Client: Which surface of the target, the Ig-like V-type domain of mouse SLAM family member 6, does this minibinder cover?

Target: SSDPQLMNGVLGESAVLPLKLPAGKIANIIIWNYEWEASQVTALVINLSNPESPQIMNTDVKKRLNITQSYSLQISNLTMADTGSYTAQITTKDS

Starting binder: SEEEEDEEERRRLRRERDRLLNEILSEGSGGYASPETFERLYEVLERLAELFGRRRRRRRRRRRQ

Consultant: Its two helices lie across a face built mostly of strands, from target Ile29 and Thr91 to Trp36 and Glu37. Nothing here is measured: every structure and binding effect is a computed prediction.

Client: Evaluate L25I/A49G/R56A. Leu25 rests on target Thr91, Ala49 grazes target Val41 and Thr59, and Arg56 covers target Trp36.

Consultant: It probably underperforms the start. Ile25 adds target Ile31, but Ala56 loses its contact, and glycine may loosen the helix.

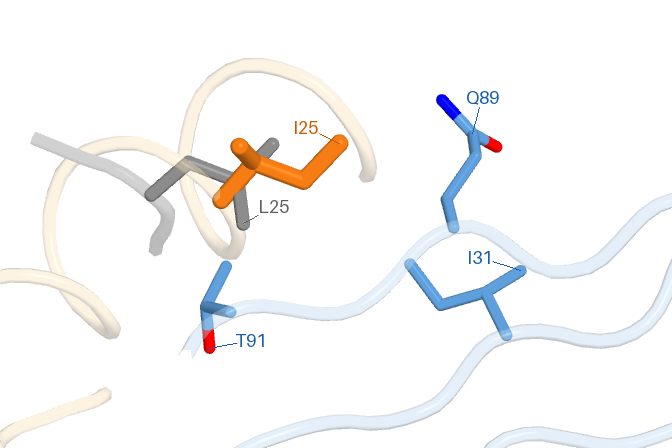
L25I beside target Ile31, Gln89 and Thr91, with old side chains gray, new ones orange and target residues blue. In every panel, a dashed line is a polar contact in that particular model; the text follows the consensus of the predictions, so the two can differ.

Client: Is binding lower or higher after L21H/F38L/L45V? Leu21 brushes target Ile31, Phe38 covers target Ile29 and Asn47, and Leu45 meets target Thr42.

Consultant: Predicted lower. His21 and Val45 gain contact, but Leu38 hardly reaches its partners, so the ring may be missed.

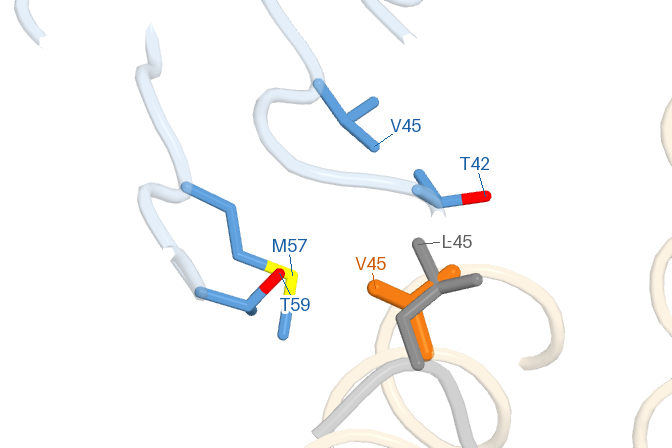
L45V with target Thr42, Val45, Met57 and Thr59.

Client: Does R14Q/L48R/A49S compromise recognition? Arg14 skims target Gln40; Leu48 and Ala49 skim target Val41.

Consultant: Yes, severely in the prediction, with no reliable placement. Polar groups may suit the greasy valine poorly.

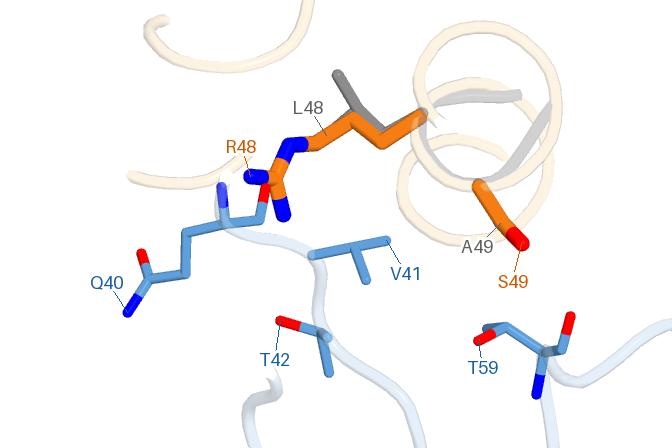
A49S/L48R overlaid on the earlier pose, near target Gln40, Val41, Thr42 and Thr59.

Client: Does L25I/S29D/L48V affect binding? Leu25 touches target Thr91, Ser29 grazes target Asn28 and Thr92, and Leu48 grazes target Val41.

Consultant: It seems to: predicted binding weakens sharply. Ile25 keeps its partner, while Asp29 and Val48 lose theirs. Such light contacts hardly explain the drop.

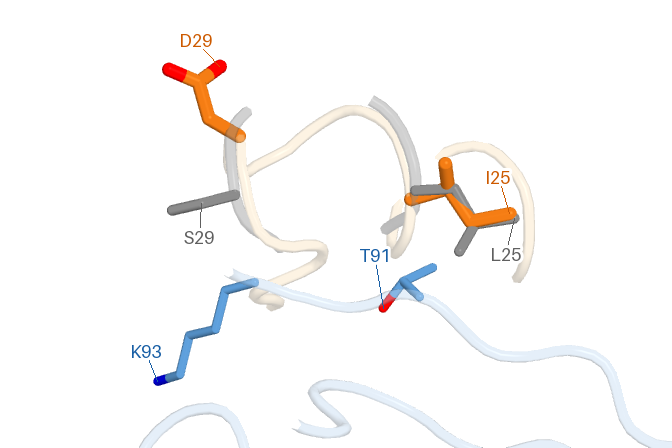
L25I/S29D near target Thr91 and Lys93.

Client: How does R14F/A49L compare? Arg14 only brushes target Gln40, and Ala49 target Val41 and Thr59.

Consultant: It probably outperforms the start, and becomes the working design. The binder shifts, setting Phe14 against target Ser39 and Leu49 against target Val61. Larger hydrophobic side chains plausibly fill loosely packed space.

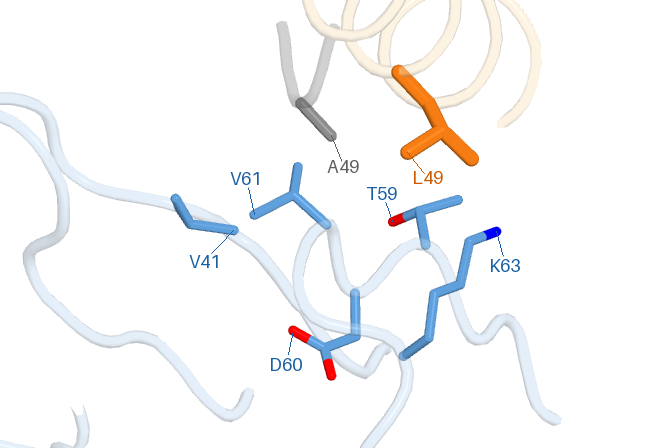
A49L among target Val41, Thr59, Asp60, Val61 and Lys63.

Client: Is binding lower or higher with F52I/R55M? Phe52 now contacts target Trp36 and Val61; Arg55 skims target Glu37.

Consultant: Lower, as modelled. Ile52 keeps only the tryptophan, and Met55 has no lasting contact. Isoleucine, branched near the backbone, may fit poorly here.

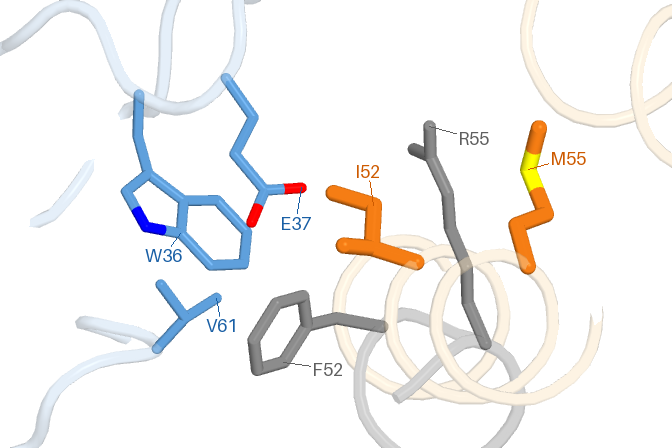
F52I/R55M with target Trp36, Glu37 and Val61.

Client: Does L25K/S29A/E46P compromise recognition? Leu25 meets target Ile31 and Gln89, Ser29 is free, and Glu46 meets target Thr59.

Consultant: Yes, predicted recognition falls steeply, leaving no trustworthy pose. Proline likely disrupts the second helix, and lysine brings charge to a hydrophobic contact.

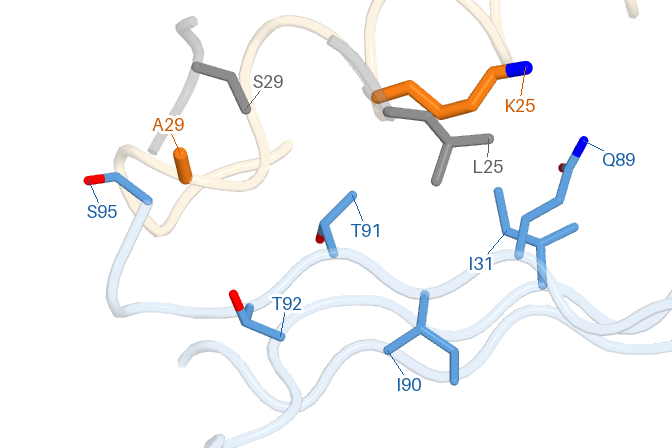
L25K/S29A near target Ile31, Gln89 and Thr91.

Client: Does L21Y/S29A/L45A change binding? Leu21 lies on target Ile31, Ser29 is free, and Leu45 lies on target Thr42 and Thr59.

Consultant: It seems to: predicted binding improves, making this the working design. Tyr21 contacts target Ile31, Asn33 and Gln89, and hydrogen-bonds to Asn33 and Thr42. Binder Arg17 also bonds to that asparagine. Ala45 keeps target Thr42, while Ala29 stays free. A ring with a hydroxyl plausibly suits this partly polar patch, though no mutation is isolated.

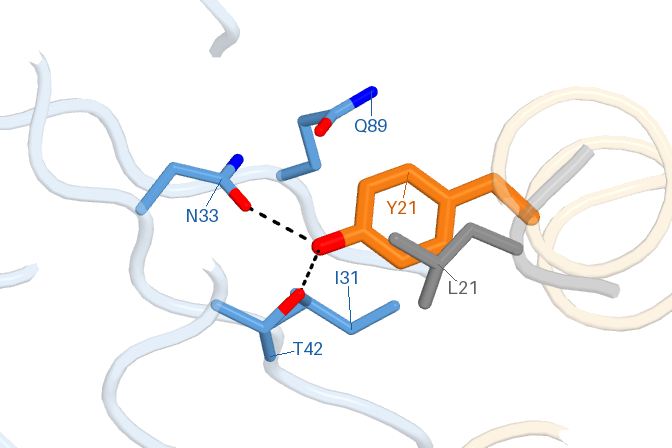
L21Y with target Ile31, Asn33, Thr42 and Gln89.

Client: Evaluate F52L/R59V. Phe52 now spans target Tyr34, Trp36, Ser39 and Val41; Arg59 covers target Trp36 and forms a salt bridge with Glu37.

Consultant: It probably matches the working design, which stays. Leu52 keeps all but the serine, and Val59 still touches the tryptophan. Hydrophobic cover seems sufficient.

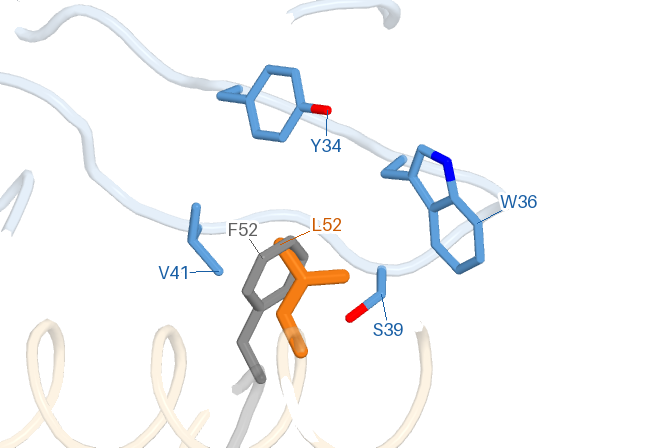
F52L with target Tyr34, Trp36, Ser39 and Val41.

Client: Is binding lower or higher after R59H/R63N? Both arginines pair with target Glu37.

Consultant: Neither; the prediction is essentially unchanged, so neither mutation is kept. His59 still covers target Trp36, but both salt bridges vanish. They are probably exposed to water and worth little.

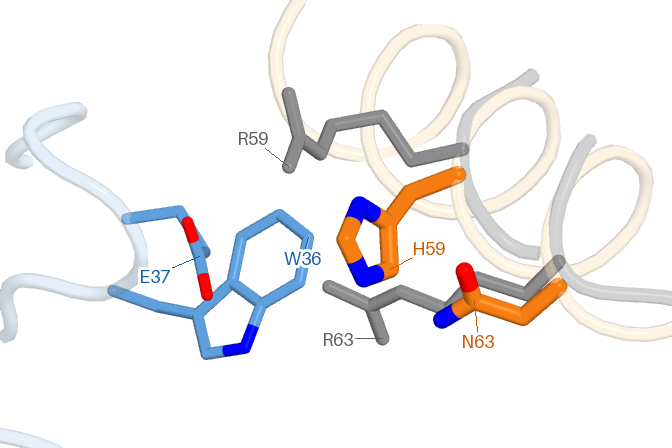
R59H/R63N beside target Trp36 and Glu37.

Client: Does Y21L/E46D compromise recognition? Tyr21 bonds to target Asn33 and Thr42; Glu46 now has no stable partner.

Consultant: Yes, heavily in the model, with no dependable pose. Leucine served earlier, but cannot make those bonds, which may matter more now that binder position 45 is small. Aspartate may also weaken the helix.

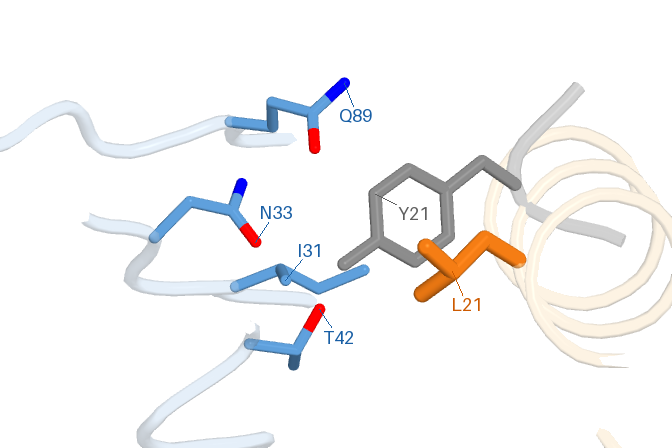
Y21L with target Ile31, Asn33, Thr42 and Gln89.

Client: Does F14Q/R17K/R55K affect binding? Phe14 rests on target Gln40, Arg17 bonds to target Asn33, Gln40 and Thr42, and Arg55 to target Glu37's backbone.

Consultant: It seems to: computed binding weakens greatly. Gln14 merely grazes target Gln40, Lys17 bonds only to that glutamine, and Lys55 bonds to target Ser39. Lysine probably cannot replace arginine's branching network.

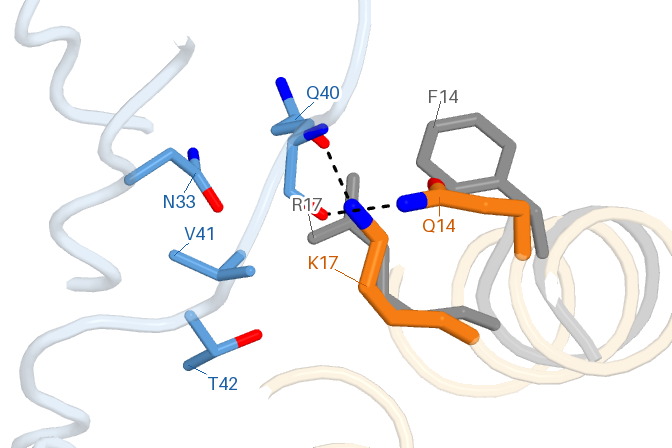
R17K/F14Q with target Asn33, Gln40, Val41 and Thr42.

Client: How does A45I/R63G compare? Ala45 touches target Thr42, and Arg63 pairs with target Glu37.

Consultant: It probably underperforms by a wide margin. Ile45 adds target Met57 and Thr59, but the binder shifts and Arg17 loses target Asn33 and Thr42. Gly63 drops a salt bridge that looked dispensable before, so I suspect crowding by the branched isoleucine.

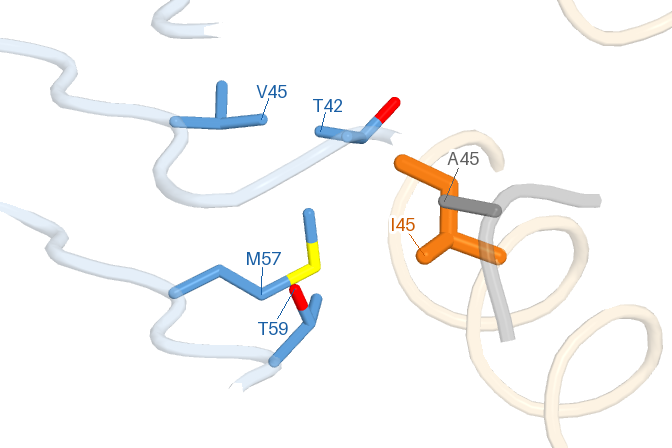
A45I with target Thr42, Val45, Met57 and Thr59.

Client: Is binding lower or higher with R10H/Y42W/F52Q? Arg10 brushes target Ser39, Tyr42 covers target Val45 and Met57, and Phe52 sits against target Tyr34, Trp36 and Val41.

Consultant: Predicted far lower, with no convincing placement. Glutamine may be too polar for that patch, or tryptophan too bulky for its site.

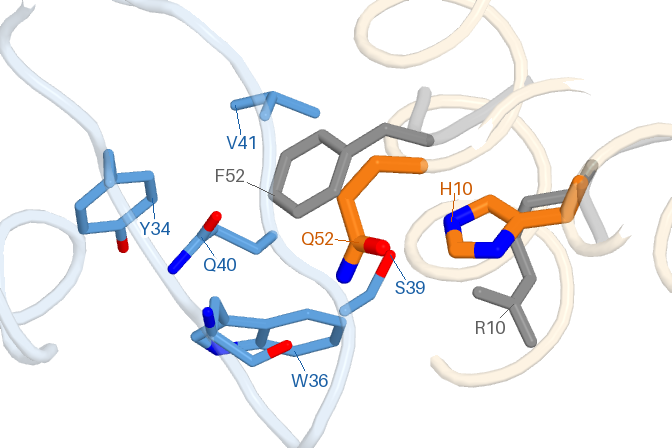
F52Q/R10H overlaid on the earlier pose, near target Tyr34, Trp36, Ser39 and Val41.

Client: Does L41M/Y42D/R56W compromise recognition? Leu41 and Tyr42 share target Val45; Arg56 covers target Trp36, near the like charge of Lys62.

Consultant: Yes, drastically in the prediction, and the pose is uncertain. Aspartate against a hydrophobic surface is a plausible cause, though the other mutations may contribute.

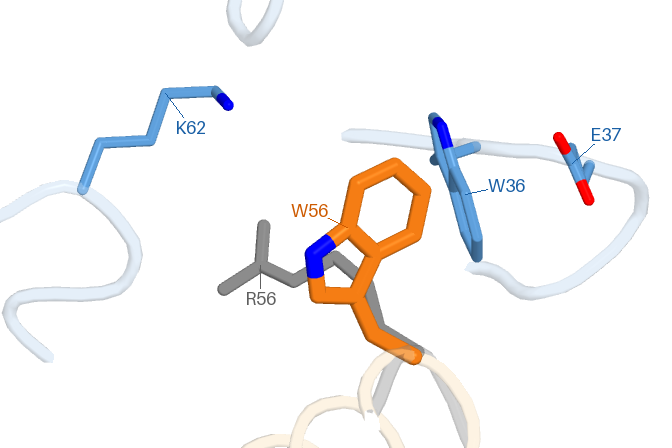
R56W overlaid on the earlier pose, near target Trp36, Glu37 and Lys62.

Client: Does R17I/F38Y/R55L affect binding? Arg17 bonds to target Asn33, Gln40 and Thr42, Phe38 covers target Ile29, Val45 and Asn47, and Arg55 bonds to target Glu37's backbone.

Consultant: It seems to: predicted binding weakens markedly, and no credible pose emerges. Neither isoleucine nor leucine can replace those hydrogen bonds, which may explain it.

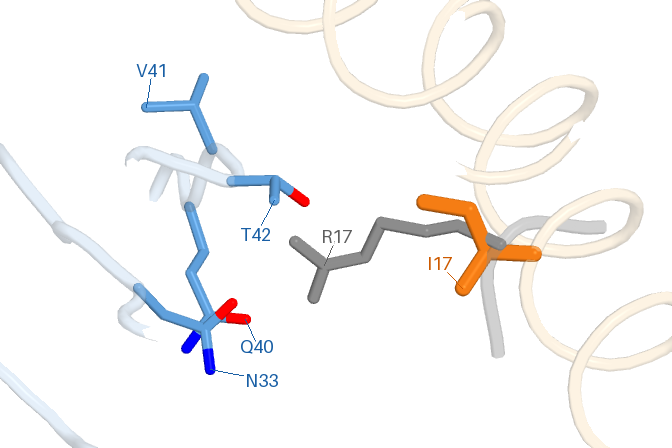
R17I overlaid on the earlier pose, near target Asn33, Gln40, Val41 and Thr42.

Client: Which design is best overall?

Consultant: The one carrying R14F/L21Y/S29A/L45A/A49L, predicted to bind far better than the start, with a confidently modelled interface.

Final binder: SEEEEDEEERRRLFRERDRLYNEILSEGAGGYASPETFERLYEVAERLLELFGRRRRRRRRRRRQ

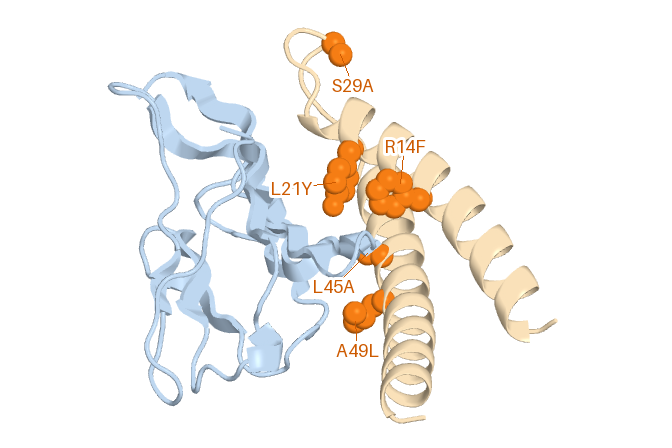
The final complex, with target pale blue, binder pale orange and changed side chains as orange spheres.

Client: What does this target want from a binder?

Consultant: The predictions favor a hydrogen-bonding center with hydrophobic flanks, though grouped mutations leave individual roles inferred. Binder Arg17 and Tyr21 serve target Asn33 and Thr42, with Phe14 against target Gln40 and a small alanine at binder position 45.

On one flank, binder Leu25 covers target Ile31 and Thr91, while binder Phe38 and Tyr42 cover target Ile29, Val45 and Met57. On the other, binder Leu49 meets target Val41 and Val61, and phenylalanine or leucine at binder position 52 meets target Tyr34 and Trp36. The salt bridges to target Glu37 appear optional.

The predictions argue against polar or charged replacements on those hydrophobic patches, proline within a helix, valine or isoleucine at binder position 45, and added packing that costs the central hydrogen bonds.